The target was a DUF5348 domain-containing protein from Lacticaseibacillus.

Target sequence: MATIEYNPDSQRYVIDGVELHAGYPVTLILADGSDFETHIESDAGGWYLVGLKDSDRYNIAGLKAKGY

Starting antibody Fv, numbered sequentially along each chain: VH: QVQLQQSGPELVRPGASVKMSCKASGYTFTKKDMHWVKQRPGQALEWIGMIDPNNGRTTLNQKFRGKATLNVDKSSNTAYMQLSSLTSEDSAVYYCARFKGGLDYWGQGTTLTVSS VL: DIQMTQSPASLSASVGETVTITCRASENVFFLLTWYQQKQGKSPQLLVYNADKLAEGVPSRFSGSGSGTQFSLKINSLQPEDFGGYFCQHSLVDPFTFGGGTKLEVK

Backbone model:
Amino acid sequence: MATIEYNPDSQRYVIDGVELHAGYPVTLILADGSDFETHIESDAGGWYLVGLKDSDRYNIAGLKAKGY
Amino acid sequence: QVQLQQSGPELVRPGASVKMSCKASGYTFTKKDMHWVKQRPGQALEWIGMIDPNNGRTTLNQKFRGKATLNVDKSSNTAYMQLSSLTSEDSAVYYCARFKGGLDYWGQGTTLTVSS
Amino acid sequence: DIQMTQSPASLSASVGETVTITCRASENVFFLLTWYQQKQGKSPQLLVYNADKLAEGVPSRFSGSGSGTQFSLKINSLQPEDFGGYFCQHSLVDPFTFGGGTKLEVK
């Protein structure tokens, strides 16, 4: 299990030091231990995970995910 | 409709430099990385590097450091690649391509011929 | 650098046959493997990304599989338009290297 981190120098999110590019798969590990398979995208508001609604859509740092 | 329109063919002498362009349309230019790829006749594809159009950050294959320079002009939705100190080994077709999951849209290619 | 070894380098097949092309990475690239088709004199076109996801408009007779270091592209019931070049590429870390290619020719 890894944590999504933000690199302010590149303005990109990383998992285990791997930089995430548009379309990369991301599997979140939810609080109940289940997986949520998604991918990362970018729009005018910034980088986001598809299918996450109404919360910190453009601030995904700290979310738990499967590692690289 | 995503399109990447590349500049026309170039014929240049050894030792010169060339700058080629890749104009993007049909998507938000600043939101997808632009990659550059080399292909000599009958050969495999070779990854040159990529540029983040939002902030200009470049990542180059070490093989192309000192050879290739990548830039963007956000106001014209255009990516540029400059190749310097040209030799016959630089004669190839050069592609720009947008990255989303993979290189999902490609330009038509710019043919560079370096002749003595 | 991560090396991508593609096999076979060339393959002859007839319309209606099923073929499989393989790609091996020298290091674990997880699911970050992409397949392209390139016809003679044309730009490459995306077929499969993230190992097994078909790109928009790609016929369902194409399928990708694998993860880690071993990947396959399978083409069921070959059509005349499927002959040409095929390349894999990883996108884990720079450089995002390509495989050497497979030329699929009509028998």
């Amino acid at each position: 299990m890894a944590t999504i981190e933000y690199n302010p120098d590149s303005q990109r999110y990383v998992i285990d030091g791997v930089e995430l590019h548009a379309g990369y798969p991301v599997t979140l590990i939810l609080a109940d231990g289940s997986d949520f398979e998604t991918h990362i995208e970018s729009d005018a508001g910034g980088w986001y995970l598809v299918g996450l609604k109404d919360s910190d859509r453009y601030n995904i740092a700290g979310l738990k995910a499967k590692g690289y | 409709q995503v399109q990447l329109q590349q500049s026309g063919p170039e014929l240049v002498r050894p030792g010169a430099s060339v700058k080629m362009s890749c104009k993007a349309s049909g998507y938000t230019f600043t939101k997808k990385d632009m990659h550059w790829v080399k292909q000599r006749p009958g050969q495999a594809l070779e990854w040159i590097g990529m540029i983040d159009p939002n902030n200009g950050r470049t990542t180059l294959n070490q093989k192309f450091r000192g050879k290739a320079t990548l830039n963007v002009d956000k106001s014209s939705n255009t990516a540029y690649m400059q190749l310097s100190s040209l030799t016959s080994e630089d004669s190839a077709v050069y592609y720009c391509a947008r990255f989303k999951g993979g290189l999902d849209y490609w330009g038509q290619g710019t043919t560079l011929t370096v002749s003595s | 650098d991560i090396q991508m070894t593609q096999s076979p380098a060339s393959l002859s097949a007839s319309v209606g046959e099923t073929v499989t092309i393989t790609c091996r990475a020298s290091e674990n690239v997880f699911f970050l493997l992409t397949w392209y088709q390139q016809k003679q004199g044309k730009s490459p076109q995306l077929l499969v990304y993230n190992a097994d996801k078909l790109a928009e408009g790609v016929p369902s007779r194409f399928s990708g599989s694998g993860s880690g270091t071993q990947f396959s592209l399978k083409i069921n019931s070959l059509q005349p338009e499927d002959f040409g070049g095929y390349f894999c590429q990883h996108s884990l870390v720079d450089p995002f290297t390509f495989g050497g290619g497979t030329k699929l020719e009509v028998k």

All structures and binding effects described here were computed, and none was measured in an experiment.

## Variant 1: heavy-chain N55R/light-chain S91G

Heavy-chain Asn55, in CDR-H2, hydrogen-bonded to target Gln11. Light-chain Ser91, in CDR-L3, lay against target Tyr24 and bonded to it through its own backbone. Mutating both was predicted to impair binding severely, so the starting design remained the baseline. Both hydrogen bonds survived, but Gly91 no longer rested against Tyr24, and light-chain Phe96 left target His21. Removing the serine side chain may have loosened this aromatic patch, though neither mutation was tested alone here.

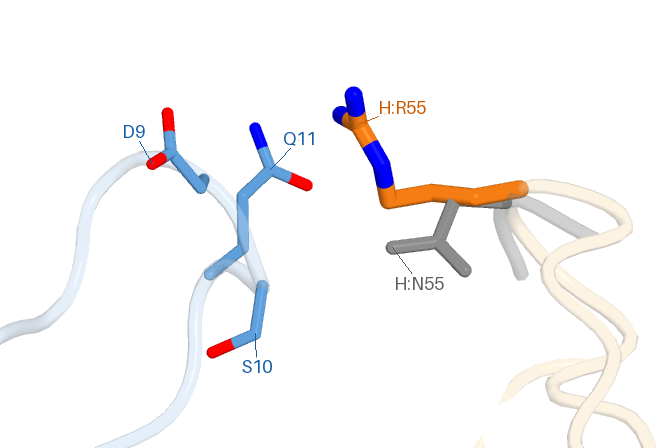
Heavy-chain N55R is shown near target Asp9, Ser10 and Gln11, with the old side chain gray, the new one orange and target residues blue. In every panel, a dashed line is a polar contact in that particular model; the description keeps to bonds found in a majority of the models.

## Variant 2: heavy-chain R57S/light-chain F30M

Heavy-chain Arg57, in CDR-H2, formed a salt bridge with target Glu19, touched Ser10 and sat near the like-charged Arg12. Light-chain Phe30, in CDR-L1, leaned on target Tyr68. Predicted affinity fell sharply. The complex could not be modelled reliably, leaving the new contacts unknown. Giving up a charge pair and an aromatic contact together was a plausible cause.

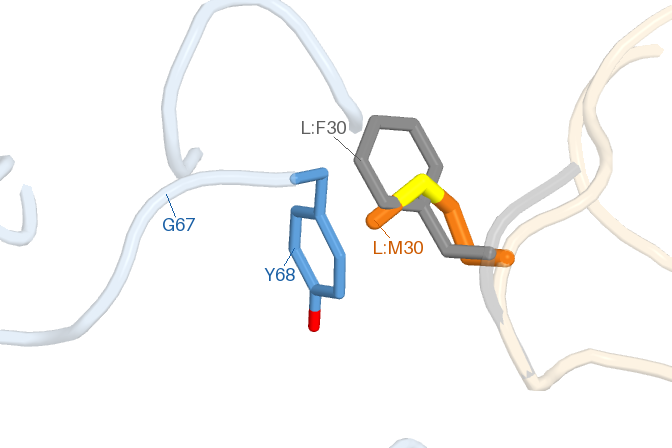
Light-chain F30M is shown beside target Gly67 and Tyr68.

## Variant 3: light-chain L32F/V93L

Light-chain Leu32, in CDR-L1, nestled among target Tyr24, Pro25 and Tyr68, while Val93, in CDR-L3, had no consistent partner. The variant scored below the baseline. Phe32 kept both tyrosines and reached Val18, but Pro25 now met light-chain Phe31 instead. Leu93 also found no lasting contact. The rigid ring at position 32 may have fitted less well than leucine, despite the hydrophobic surroundings.

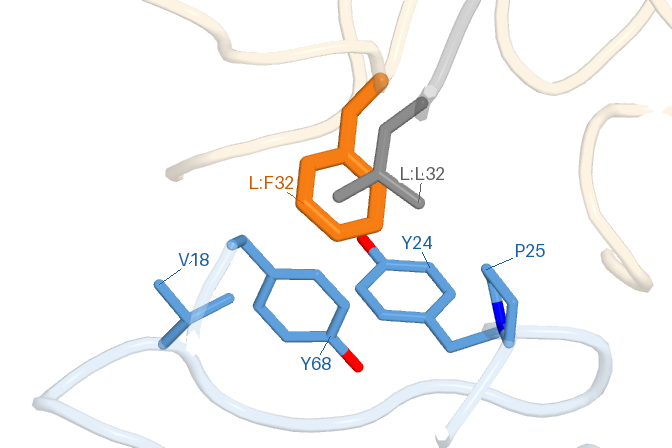
Light-chain L32F is shown with target Val18, Tyr24, Pro25 and Tyr68.

## Variant 4: light-chain F30Y/L32F

Both light-chain residues touched target Tyr68, and Leu32 also met Tyr24 and Pro25. Their replacement was predicted to impair binding. Tyr30 stayed against Tyr68, Phe32 again exchanged Pro25 for Val18, and light-chain Asn50 lost its hydrogen bond to the backbone of target Gly23. A similar result with a different partner mutation made L32F the likely liability.

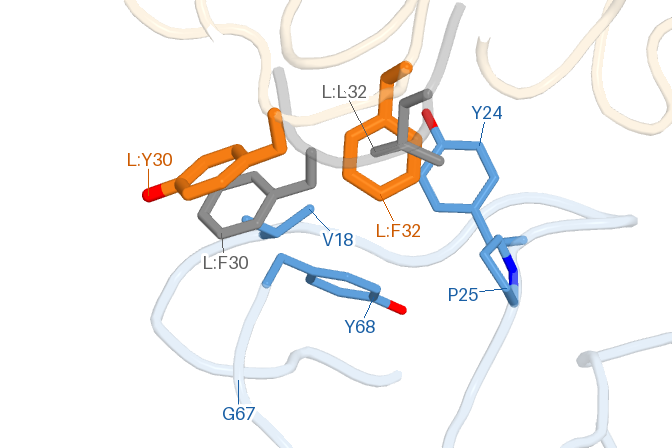
Light-chain F30Y/L32F is shown with target Val18, Tyr24, Pro25, Gly67 and Tyr68.

## Variant 5: heavy-chain R57Q

This mutation neutralized heavy-chain Arg57, which paired with target Glu19 and lay close to Ser10 and Arg12. Predicted affinity dropped steeply. Gln57 hydrogen-bonded to the backbone of target Asp9 but replaced none of the old contacts. The salt bridge apparently mattered more than any repulsion from Arg12, which would also fit the result with serine.

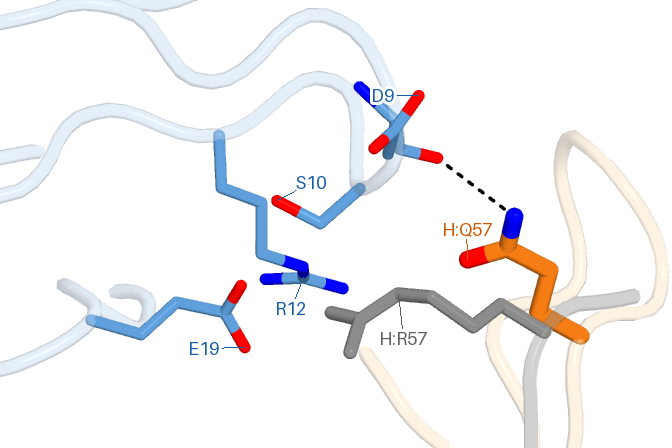
Heavy-chain R57Q is shown with target Asp9, Ser10, Arg12 and Glu19.

## Variant 6: heavy-chain K31N

Heavy-chain Lys31, in CDR-H1, lay along target Asp43 and hydrogen-bonded to its backbone. Asparagine was predicted to improve binding, and the variant became the baseline. Asn31 touched both Ser42 and Asp43 and bonded to Ser42 through its own backbone. Lysine had formed no salt bridge with Asp43, so a compact, neutral side chain probably fitted this loop edge at little electrostatic cost.

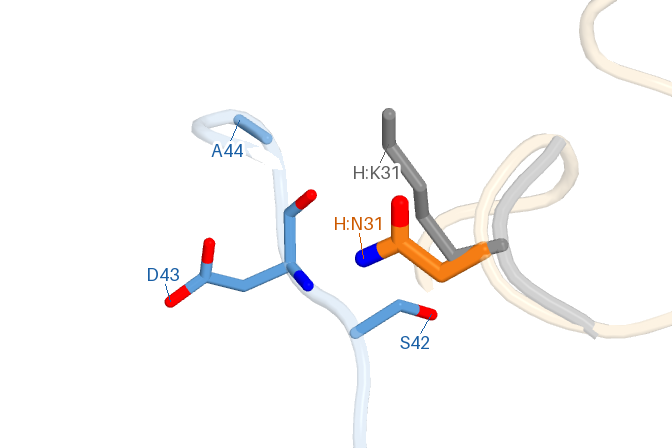
Heavy-chain K31N is shown beside target Ser42, Asp43 and Ala44.

## Variant 7: heavy-chain N54Q/N55R

In CDR-H2, heavy-chain Asn54 only grazed target Gln11, while Asn55 hydrogen-bonded to it. With both lengthened, predicted affinity rose, and the pair was carried forward. Gln54 hydrogen-bonded to the backbone of target Asp43 and Ala44. Arg55 lay against Gln11 and Trp47 and bonded to Ser42, although it approached the like-charged Arg12. The added reach seemingly outweighed the loss of hydrogen bonds from heavy-chain Asn31 to Ser42 and from heavy-chain Asp33 to target His21.

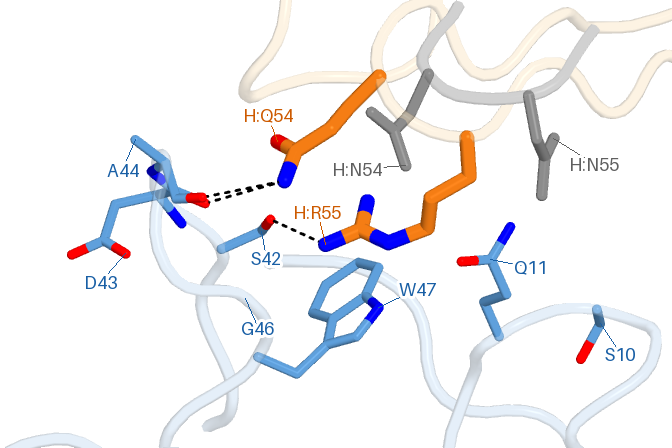
Heavy-chain N54Q/N55R is shown with target Ser10, Gln11, Ser42, Asp43, Ala44, Gly46 and Trp47.

## Variant 8: heavy-chain N31K/light-chain L32S

Heavy-chain Asn31 rested against target Ser42 and Asp43, and light-chain Leu32 against Tyr24. The double mutant scored far below the baseline and yielded no dependable binding geometry. It undid a favorable mutation while putting a small polar residue beside an aromatic ring, and both changes may have contributed.

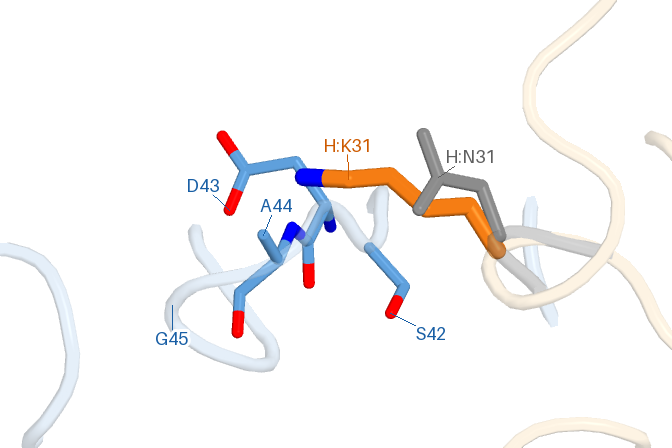
Heavy-chain N31K is shown with target Ser42, Asp43, Ala44 and Gly45, the variant laid onto the earlier design's pose.

## Variant 9: heavy-chain N31K/K100D

Heavy-chain Asn31 touched target Ser42 and Asp43, and Lys100, in CDR-H3, formed a salt bridge with target Glu41. These mutations were predicted to impair binding greatly. Lys31 took over Glu41, while Asp100 bonded to the backbone of target Gly23. Heavy-chain Asp52 also lost its salt bridge with target Arg12. A carboxylate near Glu41 was probably unfavorable, though the restored lysine may have shared the blame.

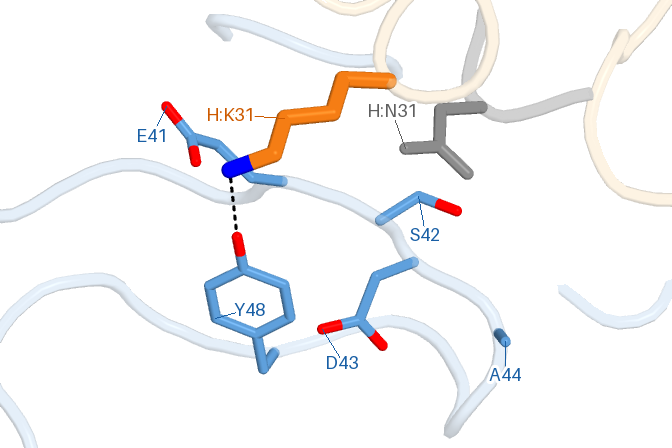
Heavy-chain N31K is shown with target Glu41, Ser42, Asp43, Ala44 and Tyr48.

## Variant 10: heavy-chain N31L/light-chain L92I

Heavy-chain Asn31 adjoined target Ser42 and Asp43, while light-chain Leu92, in CDR-L3, contacted Val18. Predicted affinity fell a long way. Ile92 kept Val18, and Leu31 touched Asp43 and made a backbone hydrogen bond to Ser42. However, heavy-chain Gln54 lost its bond to Asp43, and Arg55 let go of Ser42 and Trp47. Leucine at this polar edge may have disturbed CDR-H2, but its effect was not separated from that of isoleucine.

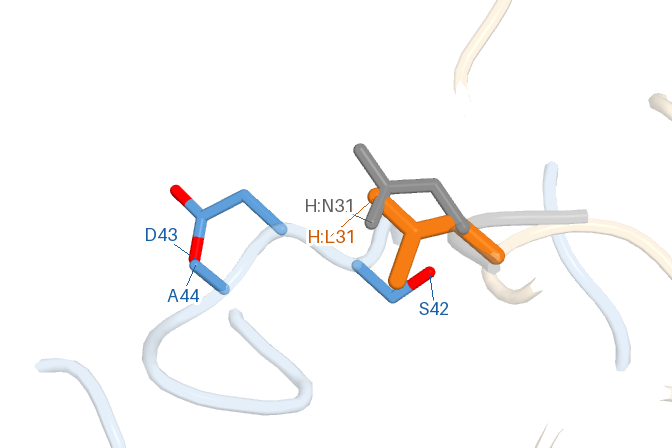
Heavy-chain N31L is shown beside target Ser42, Asp43 and Ala44.

## Variant 11: heavy-chain R55N

This reversion removed heavy-chain Arg55, which spanned target Gln11, Ser42 and Trp47. It scored below the baseline. Asn55 engaged only Gln11, and heavy-chain Gln54 lost its bond to Asp43, although heavy-chain Asn31 and Asp33 recovered their hydrogen bonds. Arginine was thus favored alongside Gln54, probably for its reach. Its poor showing in variant 1 could have reflected S91G or the absence of Gln54.

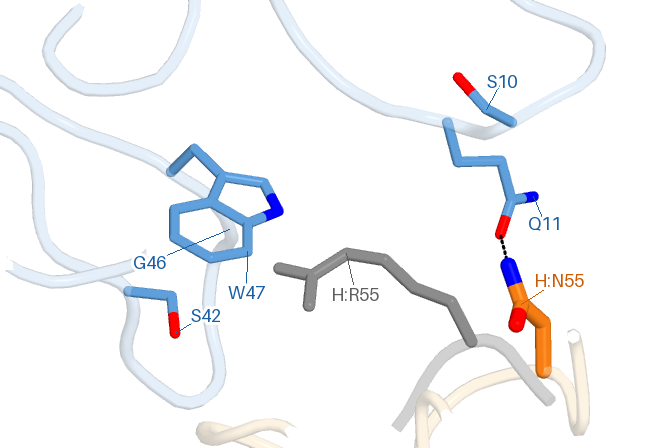
Heavy-chain R55N is shown with target Ser10, Gln11, Ser42, Gly46 and Trp47.

## Variant 12: heavy-chain K100Y/G101R

In CDR-H3, heavy-chain Lys100 paired with target Glu41, and Gly101 shared a backbone-to-backbone hydrogen bond with target Ala22. The mutations were predicted to improve binding and entered the baseline.

Tyr100 covered target Ala22, Gly23 and Glu41 and hydrogen-bonded to His39 and Glu41. Arg101 preserved the backbone bond and settled against Gly23. Light-chain Phe31 gained target Pro25 and Tyr68, while light-chain Asn50 lost Gly23 and Pro25. Small target residues leave room for a ring, and broader contact plus hydrogen bonding plausibly more than repaid the lost salt bridge.

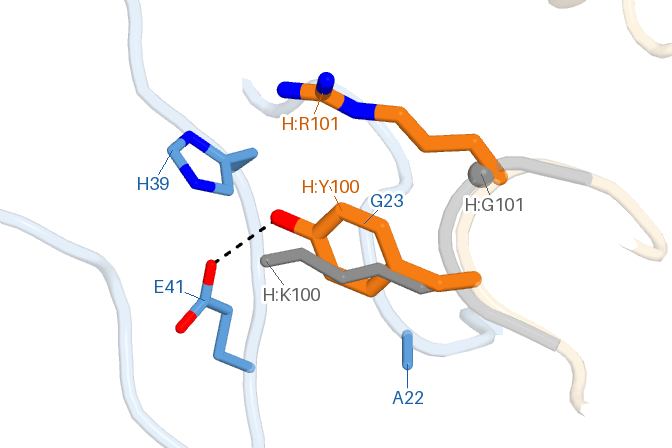
Heavy-chain K100Y/G101R is shown with target Ala22, Gly23, His39 and Glu41.

## Variant 13: heavy-chain R101N/light-chain L92Y

Heavy-chain Arg101 bonded to target Ala22 through its backbone and touched Gly23, and light-chain Leu92 met Val18. Predicted affinity was essentially unchanged, and the baseline was retained. Both new residues preserved those contacts. Asn101 added a hydrogen bond to the Gly23 backbone, while heavy-chain Gln54 lost its bond to target Ala44. Unless the effects cancelled, arginine was dispensable, hinting that Tyr100 had supplied much of the preceding gain.

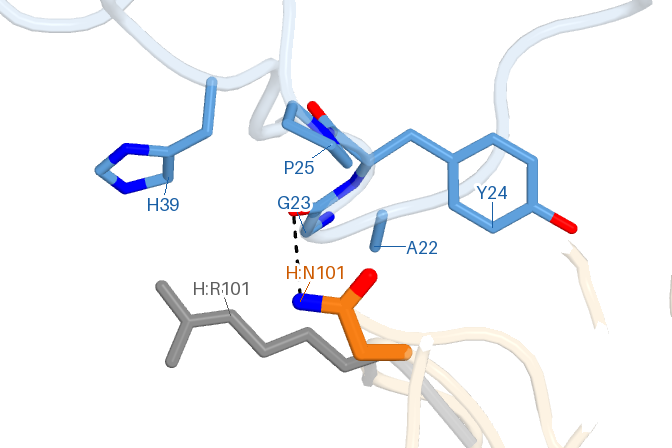
Heavy-chain R101N is shown with target Ala22, Gly23, Tyr24, Pro25 and His39.

## Variant 14: light-chain L32M/L92P

Light-chain Leu32 contacted target Tyr24 and Tyr68, and Leu92 contacted Val18. The variant scored far below the baseline. Met32 retained only Tyr68, while Pro92 left Val18 and merely brushed Tyr24. Thinner hydrophobic contact was the likely cost, and proline may also have strained the CDR-L3 backbone.

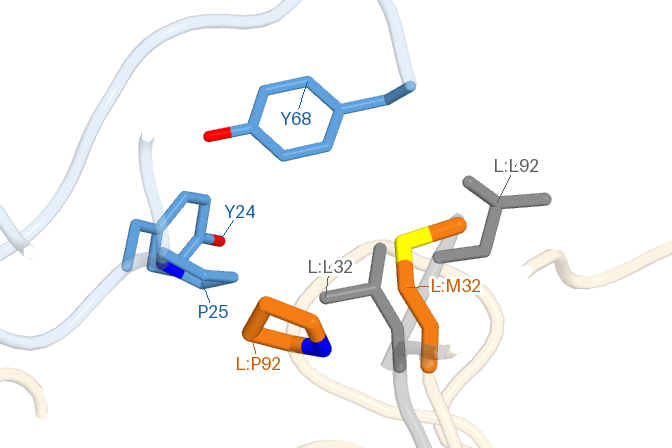
Light-chain L32M/L92P is shown with target Tyr24, Pro25 and Tyr68, the old binder laid onto the new pose.

## Variant 15: heavy-chain F99L/light-chain F31Y

Heavy-chain Phe99, in CDR-H3, lay against target His21 and Tyr24, and light-chain Phe31 against Pro25 and Tyr68. The pair of mutations was predicted to impair binding. Tyr31 kept its partners, whereas Leu99 held His21 but lost Tyr24. That pointed to the missing ring at position 99, though a penalty from the added hydroxyl could not be excluded.

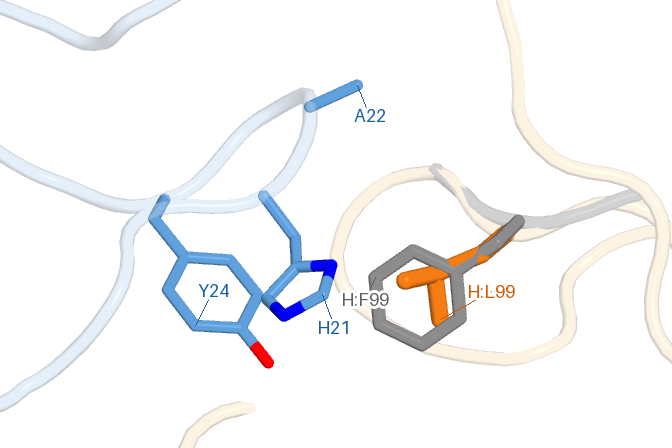
Heavy-chain F99L is shown with target His21, Ala22 and Tyr24.

## Variant 16: heavy-chain R55T/F99T

Heavy-chain Arg55 engaged target Gln11, Ser42 and Trp47, while Phe99 bridged His21 and Tyr24. With threonine at both positions, predicted affinity fell heavily, and no trustworthy placement of the antibody emerged. Threonine was probably too short for either role, consistent with the earlier losses when these side chains were made smaller.

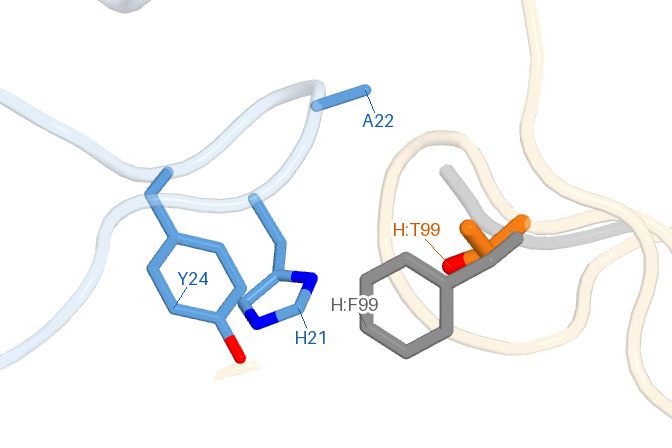
Heavy-chain F99T is shown with target His21, Ala22 and Tyr24, the variant laid onto the earlier design's pose.

## The resulting design

Variant 12 was the best overall, carrying heavy-chain K31N/N54Q/N55R/K100Y/G101R and the original light chain. Its predicted affinity was far above that of the starting design, and its interface was modelled with confidence.

Final sequence: VH: QVQLQQSGPELVRPGASVKMSCKASGYTFTNKDMHWVKQRPGQALEWIGMIDPQRGRTTLNQKFRGKATLNVDKSSNTAYMQLSSLTSEDSAVYYCARFYRGLDYWGQGTTLTVSS VL: DIQMTQSPASLSASVGETVTITCRASENVFFLLTWYQQKQGKSPQLLVYNADKLAEGVPSRFSGSGSGTQFSLKINSLQPEDFGGYFCQHSLVDPFTFGGGTKLEVK

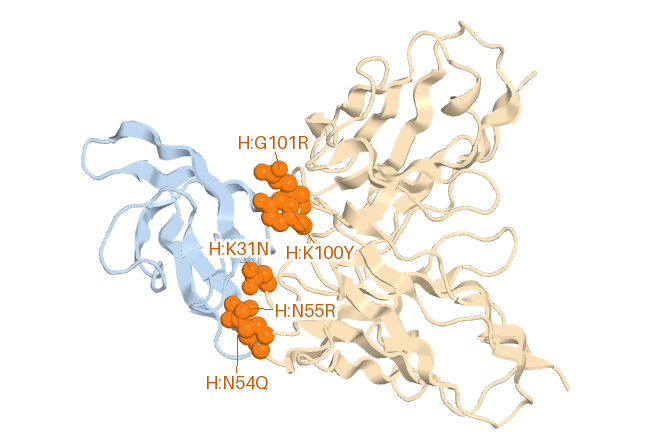
The whole final complex is shown with the target pale blue, the binder pale orange and side chains that differ from the start as orange spheres.

## What the predictions favored

Around target Ser42, Asp43, Ala44 and Trp47, the predictions favored polar side chains of suitable length: compact asparagine at heavy-chain 31, and longer glutamine and arginine at 54 and 55. Facing Ala22, Gly23, His39 and Glu41, they favored tyrosine at heavy-chain 100, offering both a ring and a hydroxyl. Position 101 kept its backbone bond with every side chain tried.

The patch formed by target Val18, His21, Tyr24, Pro25 and Tyr68 suited the existing, mostly hydrophobic residues: heavy-chain Met50 and Phe99, and light-chain Phe30, Phe31, Leu32, Leu92 and Phe96, with light-chain Ser91 hydrogen-bonding to Tyr24. Heavy-chain Asp33 supplied a salt bridge to target Arg12. Heavy-chain Arg57 also appeared worth keeping, although its bridge to Glu19 was not among the final contacts.

The clearest changes to avoid were neutralizing heavy-chain 57 and, in the improved design, returning heavy-chain 31 to lysine or 55 to asparagine. Paired mutations also cautioned against lengthening heavy-chain 31 to leucine, shrinking 99, placing an acid at 100, replacing light-chain Leu32, or putting glycine at light-chain 91 or proline at 92.